# Substitutions in a nanobody directed at the *Rothia* RNA polymerase beta subunit

The target is the DNA-directed RNA polymerase subunit beta from *Rothia*, possibly a single domain of it: MSERERAETAQTQPEQQTQPEAQNQPEVGSQPGGLTPVERRILEVERRRFKHQGSKEKAIIAAGFTPIAYYQRLNVMLDDERVRAAAPQIIDVLRARRDTD

The starting nanobody (VHH), numbered sequentially along its chain: QVQLQESGGGLVQAGDSLRLSCAASGRAFSLFSMGWFRQAPGKEREFVAGIKAFSGRTHYADFVKGRFTISRDNVKNTVYLQMNSLKPEDTAVYYCAARLGFSRLLSSEEPGYWGQGTQVTVSS

Folding the sequences together gives this model.
């Protein structure tokens, strides 16, 4: 299922929720406690260690993102309490890196 | 992708001040940590100052000792290096650099993007 690309703007509301009818399975998103496939792919990249920025950018592209879209989405994820609840340890580390390091 | 262009270099006397500017073109400037590096003839490129994406936290090499200040303007897509109390040992080509993401710039191996450099020459 192709996931509909979501706008990465800060003003976009995450969702309204309704149950998919038949064809729609790309995204999850309104279910409490779960990570969407997009969110899981982003956190999989973030769990890896990279010595050089170029190696990380290759991994980001291989995961299906442009580097800018990746970081725009990651930034939104870091402030999303649903995402934190699903992956608190890595989100807390990344929040500290974004906000204090 | 981002492209970086430095300006503001020149020849000055010891004790003078200069302000370097680095104009960034491309998208999403606010997602980049920015930095200044310098390279004197025969030496390796070394870190001078950095300013992080998001937090805006600044970091300086020890030799700066409060003489230089890095700042950024996310509306104008520009980063600055205010250099005060210049010494002949500050003579170098100064490079603007950028790294996408949340991490600081602290070494010359970290940036993904570099400007072409601007010469600063401080005569005694």
């Amino acid at each position: 299922m192709s996931e509909r690309e979501r706008a990465e703007t800060a003003q976009t509301q995450p969702e309204q929720q309704t149950q998919p009818e038949a064809q729609n399975q790309p995204e999850v998103g309104s279910q409490p406690g779960g990570l969407t496939p997009v969110e899981r792919r982003i956190l999989e990249v973030e769990r890896r260690r990279f010595k050089h920025q170029g190696s990380k950018e290759k991994a980001i592209i291989a995961a299906g993102f442009t580097p800018i879209a990746y970081y725009q989405r990651l930034n939104v994820m870091l402030d999303d309490e649903r995402v934190r609840a699903a992956a608190p340890q890595i989100i807390d580390v990344l929040r500290a890196r974004r906000d204090t390091d | 992708q981002v492209q970086l262009q430095e300006s503001g270099g020149g020849l000055v006397q010891a004790g003078d001040s200069l302000r370097l500017s680095c104009a960034a073109s491309g998208r999403a400037f606010s997602l980049f940590s920015m930095g200044w590096f310098r390279q004197a003839p025969g030496k390796e490129r070394e870190f001078v100052a950095g300013i992080k994406a998001f937090s805006g936290r600044t970091h300086y090499a020890d030799f700066v000792k409060g003489r230089f200040t890095i700042s950024r303007d996310n509306v104008k897509n520009t980063v600055y290096l205010q250099m005060n109390s210049l010494k002949p040992e500050d003579t170098a080509v100064y490079y603007c650099a950028a790294r996408l993401g949340f991490s600081r710039l602290l070494s010359s191996e970290e940036p993904g993007y570099w400007g072409q450099g601007t010469q600063v020459t401080v005569s005694s």

All structures are computer models, and all binding effects are predicted from their interfaces rather than measured.

## 1. A53E and F54E

The first mutant places glutamates at adjacent positions in the binder's CDR2, where A53 grazes target R98 and F54 rests against target N75 and R98. For this variant, predicted binding deteriorates sharply.

E54 hydrogen-bonds to target N75 but lies near the like charge of target D79, while E53 remains marginal. The pose shifts, and binder R57 and L100 lose their hydrogen bonds to the target. Repulsion may contribute, although neither substitution is isolated. The starting design remains the template, the best design so far.

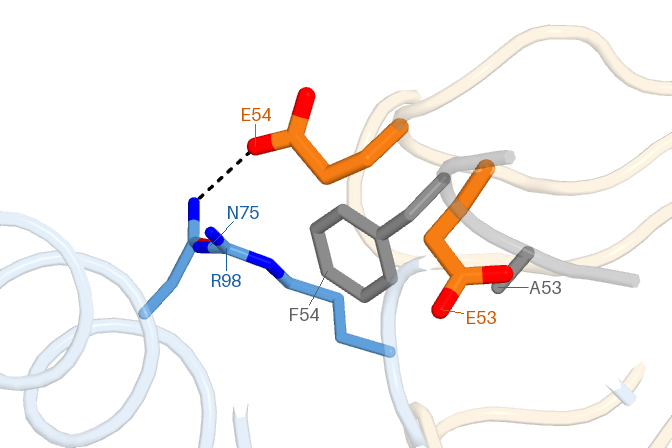
A53E and F54E near target N75 and R98, with old side chains in gray, new ones in orange and target residues in blue. The close-ups each come from a single predicted structure, whose polar contacts are dashed; the description keeps to bonds found in a majority of the models.

## 2. A28K

In CDR1, binder A28 lies against target I68. Should it become lysine, recognition of the target is expected to deteriorate.

K28 reaches target Q72 as well as I68, but the hydrogen bonds from binder K52 to the target's R98 backbone and from the binder's L100 backbone to target Q53 disappear. A long, charged side chain may be a poor neighbour for isoleucine. Alanine is retained.

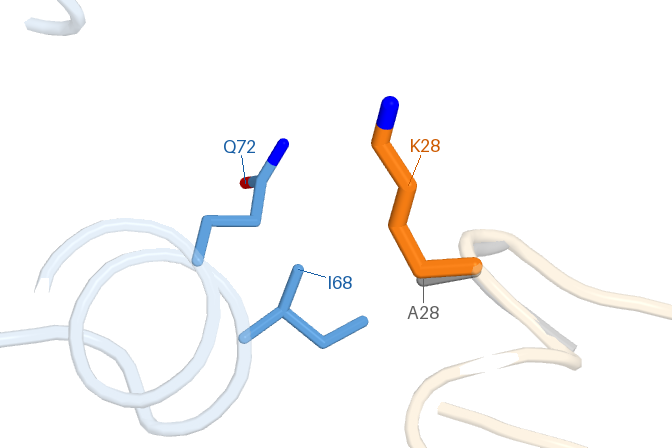
A28K beside target I68 and Q72.

## 3. F54G

This substitution removes the CDR2 aromatic ring that contacts target N75 and R98. Introducing F54G increases the binder's predicted affinity.

The glycine scarcely meets target R98, but binder S55 now forms a backbone-to-backbone hydrogen bond with that residue, and binder L31 reaches target N75. Removing the ring probably lets the loop settle against the target's main chain. This appears to outweigh the loss of the same K52 and L100 hydrogen bonds as in mutant 2, and of binder F102's contact with target L74. The mutant becomes the template.

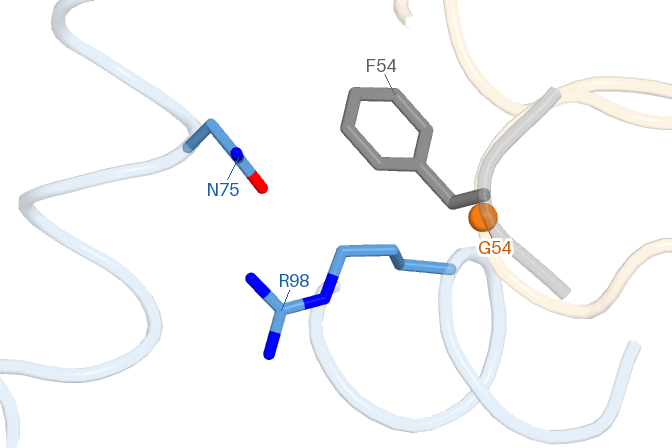
F54G beside target N75 and R98.

## 4. G54E and G101R

Binder G54 now only brushes target R98, and binder G101, in CDR3, only brushes target Y71. When these glycines become glutamate and arginine, predicted binding gets much worse.

No reliable pose emerges, so there are no new contacts to interpret. Either site may lack room for a long, charged side chain, and both glycines are kept.

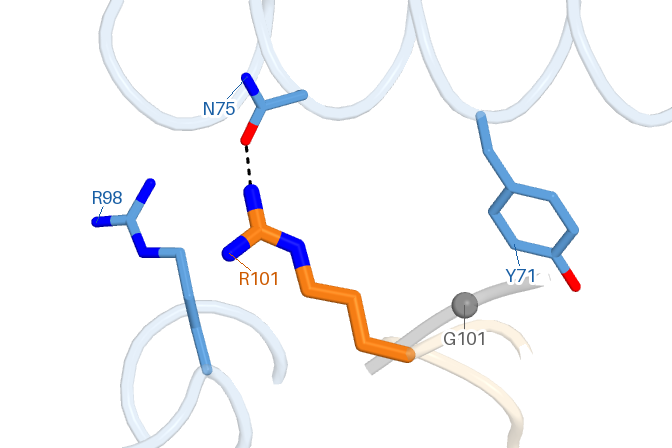
G101R with target Y71, N75 and R98.

## 5. G112T

Binder G112, in CDR3, has no stable contact with the target. For the G112T variant, binding probably persists essentially unchanged.

The threonine comes just within reach of target Q53 and E57, apparently too loosely to matter. The template keeps its glycine.

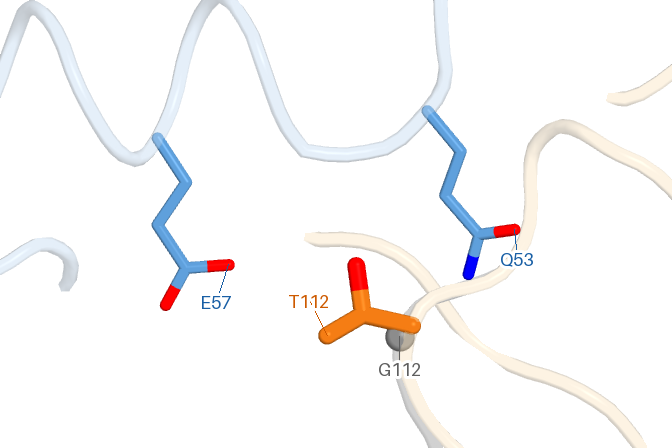
G112T near target Q53 and E57.

## 6. A28K with glycine at position 54

In the present template, binder A28 makes only glancing contact with target I68 and Q72. Should lysine be placed here, recognition is predicted to deteriorate.

K28 lies against both residues, and binder K52 regains its bond to the target's R98 backbone, but binder L31 loses target N75. Lysine is thus disfavored in both backgrounds, perhaps because accommodating it disturbs contacts elsewhere. It is not carried forward.

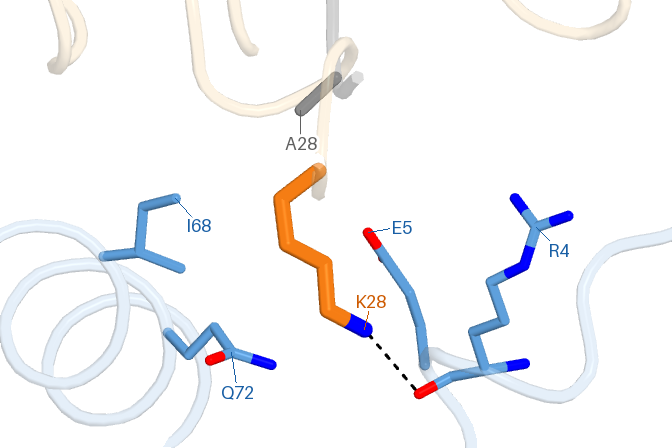
A28K with target R4, E5, I68 and Q72.

## 7. R99Q and S103N

Within CDR3, binder R99 rests on target Q53, and binder S103 grazes target R97. Introducing R99Q and S103N together decreases the computed affinity.

Q99 preserves the contact with target Q53, and N103 adds a hydrogen bond to it, so the contacts do not explain the decline. Neither substitution can be singled out, and both are dropped.

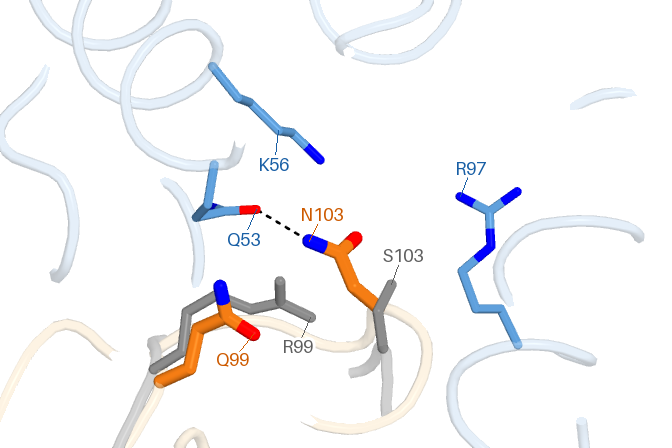
R99Q and S103N with target Q53, K56 and R97.

## 8. L31V

Binder L31, in CDR1, spans Y71, Q72 and N75 on a target helix. When it is shortened to valine, modelled binding gets worse.

V31 still meets target Y71 and Q72 but no longer N75. Binder A28 gains contact with target Q72, while binder R99 loses target Q53. Leucine's extra length is probably needed to cover this surface, and it stays.

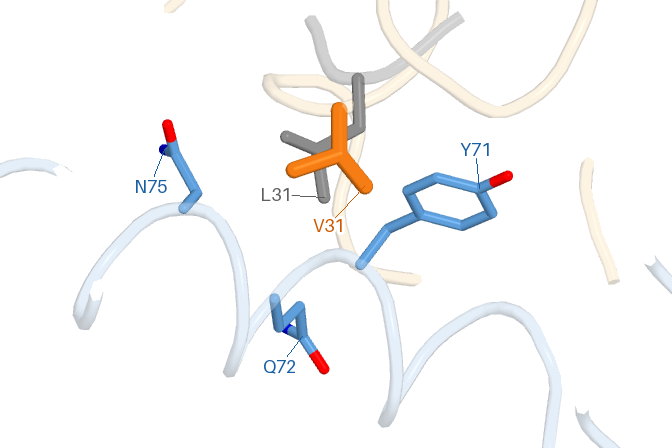
L31V against target Y71, Q72 and N75.

## 9. R57D

Binder R57, in CDR2, hydrogen-bonds to the backbone of target T100. For the R57D variant, binding probably deteriorates.

The aspartate loses that bond and sits against the similarly charged target D101, which also loses contact with binder K52. The acidic end of the target chain seems better served by a positive hydrogen-bond donor. Arginine is kept.

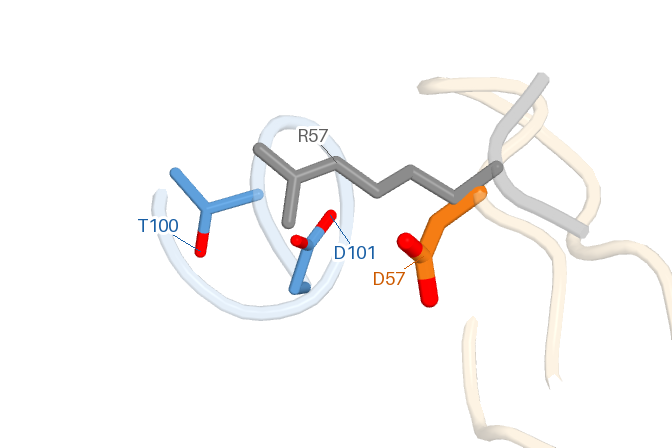
R57D beside target T100 and D101.

## 10. L31A and R57K

This mutant alters both binder L31, which covers target Y71, Q72 and N75, and binder R57, which bonds to the target's T100 backbone. Should they become alanine and lysine, recognition is expected to deteriorate greatly.

The complex has no dependable pose. Truncating the leucine could extend the loss seen with valine, but lysine, despite retaining the charge, may also be an inadequate replacement for arginine. The template stands.

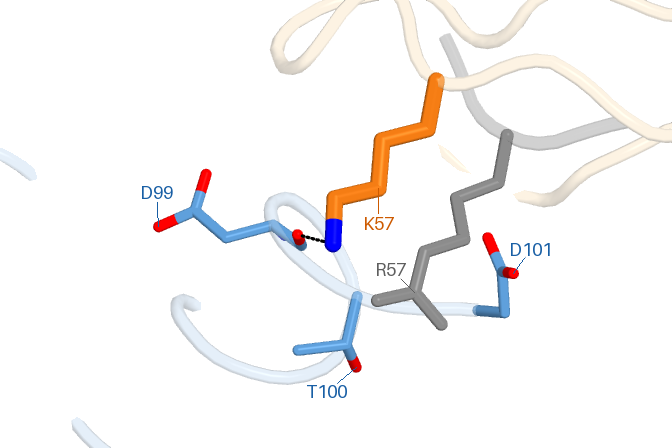
R57K with target D99, T100 and D101.

## 11. G101D

Binder G101 makes slight contact with target Y71. Introducing aspartate at this CDR3 position greatly decreases the predicted affinity.

The new residue forms a salt bridge with target K56 and lies against target Y71, and binder F102 gains contacts with target Y71 and L74. These apparent gains do not account for the result. The loop may depend on glycine's backbone freedom, or burying a carboxylate may cost more than the salt bridge returns. Glycine remains.

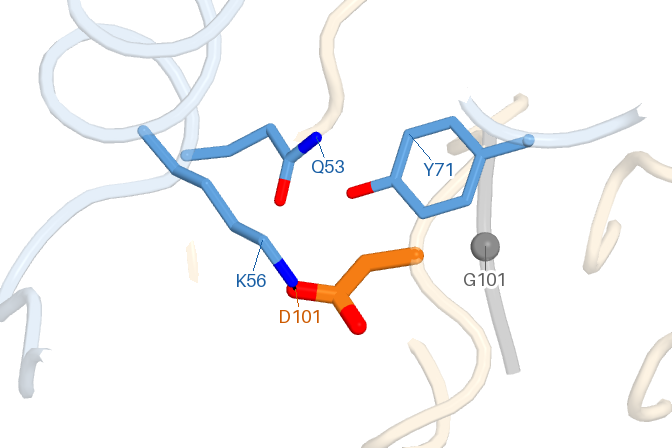
G101D among target Q53, K56 and Y71.

## 12. E110T

Binder E110, in CDR3, is only marginally in contact with target Q53. With threonine in its place, predicted binding stays about where it was.

T110 is equally peripheral, and a new contact between binder Q1 and target I68 brings no evident benefit. The charge at position 110 seems unimportant in this template, which is left as it is.

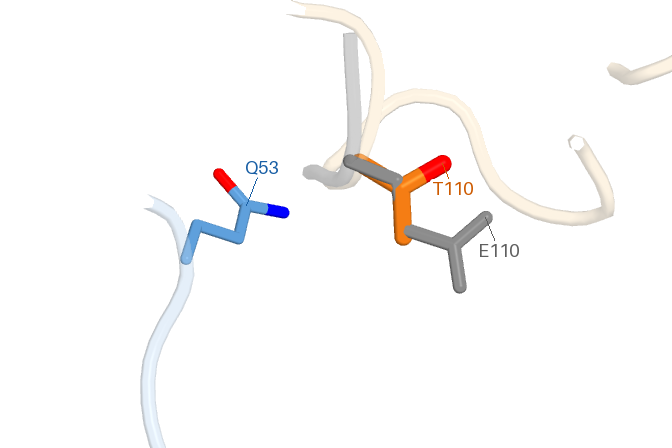
E110T near target Q53.

## 13. G54D

Binder G54 skims target R98, next to the backbone bond made by binder S55. For the G54D variant, binding probably deteriorates severely.

The aspartate forms a salt bridge with target R98 but also approaches the like charge of target D99. The binder loses the S55 and R57 hydrogen bonds and the contact of L31 with target N75, although K52 recovers its bond to the target's R98 backbone and A28 settles on target I68. Since phenylalanine also fares worse than glycine, a side chain here probably obstructs the loop's approach, with negative charge an added burden. The substitution is discarded.

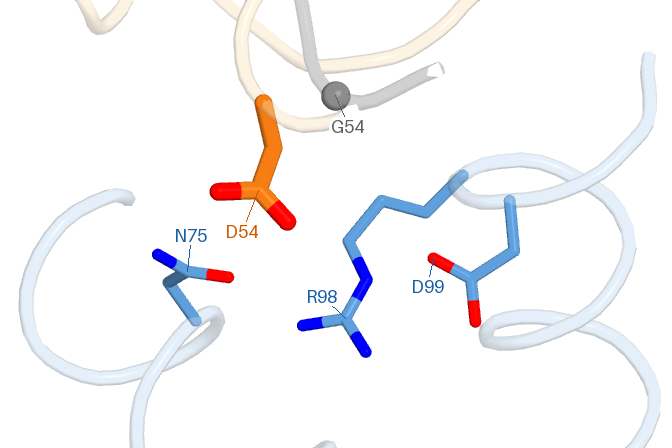
G54D with target N75, R98 and D99.

## 14. G101Y

Here tyrosine replaces binder G101, the CDR3 residue that brushes target Y71. Should this substitution be made, recognition is predicted to deteriorate drastically.

No credible pose is obtained. Because a neutral aromatic residue and a small acidic one are both so poorly tolerated, limited space or a required backbone shape is a likelier explanation than charge alone. The template is unchanged.

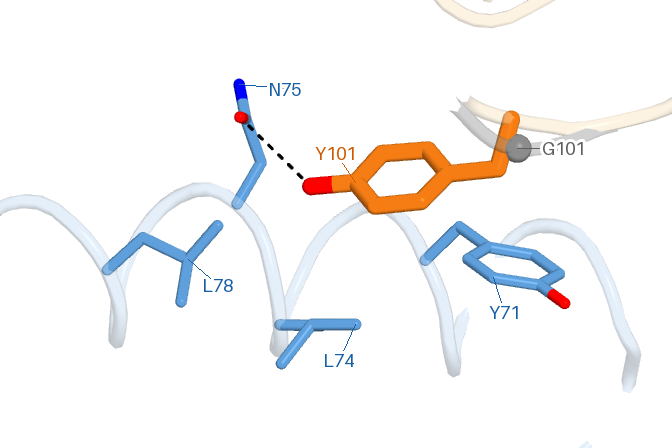
G101Y with target Y71, L74, N75 and L78.

## 15. R104P

Binder R104, in CDR3, has only a tenuous contact with target D101 in the template. Introducing R104P increases the computed affinity.

The proline has no persistent target contact, but binder K52 regains its hydrogen bond to the target's R98 backbone. The benefit is probably indirect: proline restricts the backbone and may hold CDR3 in a suitable shape. This mutant becomes the template.

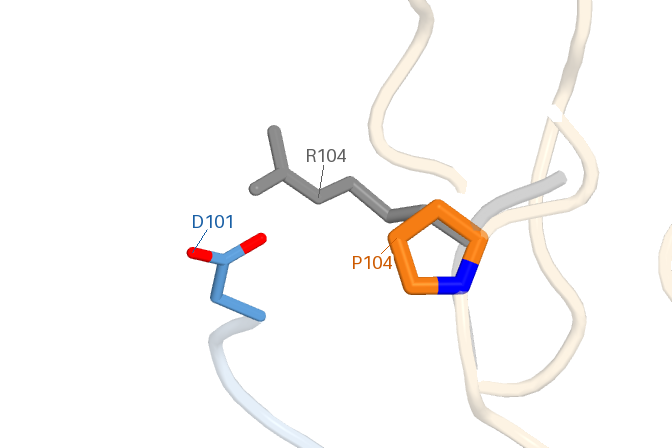
R104P near target D101.

## 16. F32H and G101Y

Binder F32, in CDR1, has no consistent target contact, and binder G101 lightly touches target Y71. With histidine and tyrosine at these respective positions, modelled binding gets far worse.

The pose is again too uncertain to interpret. G101Y alone had this effect on the previous template, so little can be learned about F32H. Neither is retained.

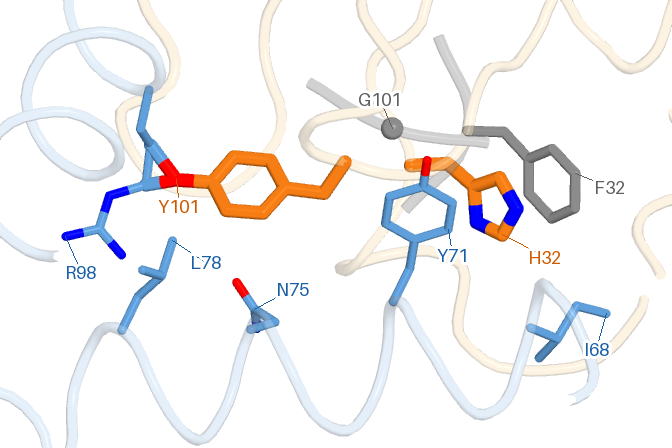
F32H and G101Y with target I68, Y71, N75, L78 and R98.

## 17. K52E and S103E

Binder K52, in CDR2, hydrogen-bonds to the backbone of target R97 and R98 and contacts target D101, while binder S103 grazes target R97. For the variant with glutamate at both positions, binding probably deteriorates steeply.

E103 forms a salt bridge with target R97, but E52 keeps only a faint contact with that residue. Binder R27 also loses target I68, and binder S55 loses target T100. A carboxylate cannot replace lysine as a donor to backbone carbonyls, which is a plausible cause, although the substitutions are not separated. Both are rejected.

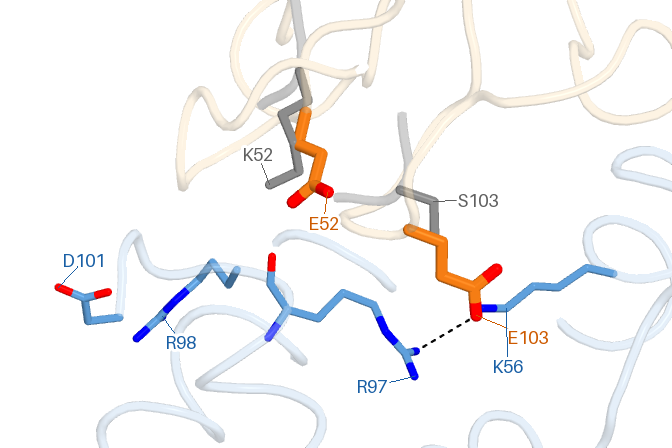
K52E and S103E with target K56, R97, R98 and D101.

## 18. P111A and G112T

Neither P111 nor G112 in the binder's CDR3 engages the target steadily. Should they become alanine and threonine, recognition is expected to improve.

A111 makes no stable contact, but T112 now rests on target Q53. Binder R99 and the binder's L100 backbone recover their hydrogen bonds to that glutamine, and binder E109 meets target H52. G112T alone was neutral on an earlier template, so removing the proline may let the threonine settle into place. However, P111A is never tested alone, and R104P is now present too. Both substitutions are kept.

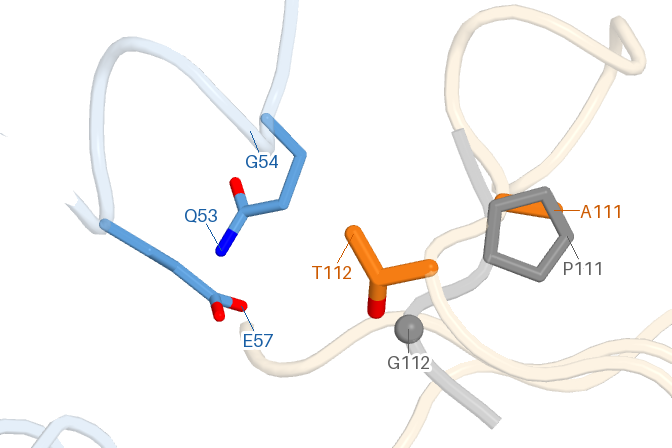
P111A and G112T with target Q53, G54 and E57.

## The resulting design and the target's preferences

The best design overall carries F54G, R104P, P111A and G112T. It is predicted to bind far better than the starting nanobody, through a confidently modelled interface.

Its sequence is: QVQLQESGGGLVQAGDSLRLSCAASGRAFSLFSMGWFRQAPGKEREFVAGIKAGSGRTHYADFVKGRFTISRDNVKNTVYLQMNSLKPEDTAVYYCAARLGFSPLLSSEEATYWGQGTQVTVSS

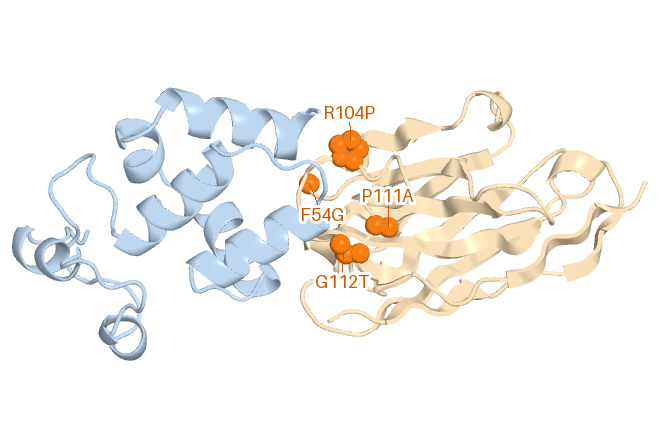
The final complex, with the target in pale blue, the binder in pale orange and side chains that differ from the start as orange spheres.

Along the target's terminal stretch, R97 to D101, the predictions favor hydrogen bonds to the main chain. These come from the basic side chains of binder K52 and R57 and from the backbone of binder S55, with glycine at binder position 54 apparently allowing a close approach.

On the target helix spanning P67 to N75, the models favor hydrophobic cover from binder L31, F32, L100 and F102, with R27 also lying on target I68. Leucine is preferred to valine at position 31, while the roles of L100 and F102, which are never varied, rest on contacts alone. Around target H52 and Q53, the favored arrangement is polar, involving binder R99, the L100 backbone, E109, E110 and T112. Proline at binder position 104 seems to help through loop shape.

The predictions argue against replacing the binder's glycines at 54 and 101, against lysine at 28, and against acidic residues in CDR2, which faces the target's acidic chain end. A new salt bridge is not sufficient reason for a substitution, since every mutant here that gains one is predicted to bind far worse.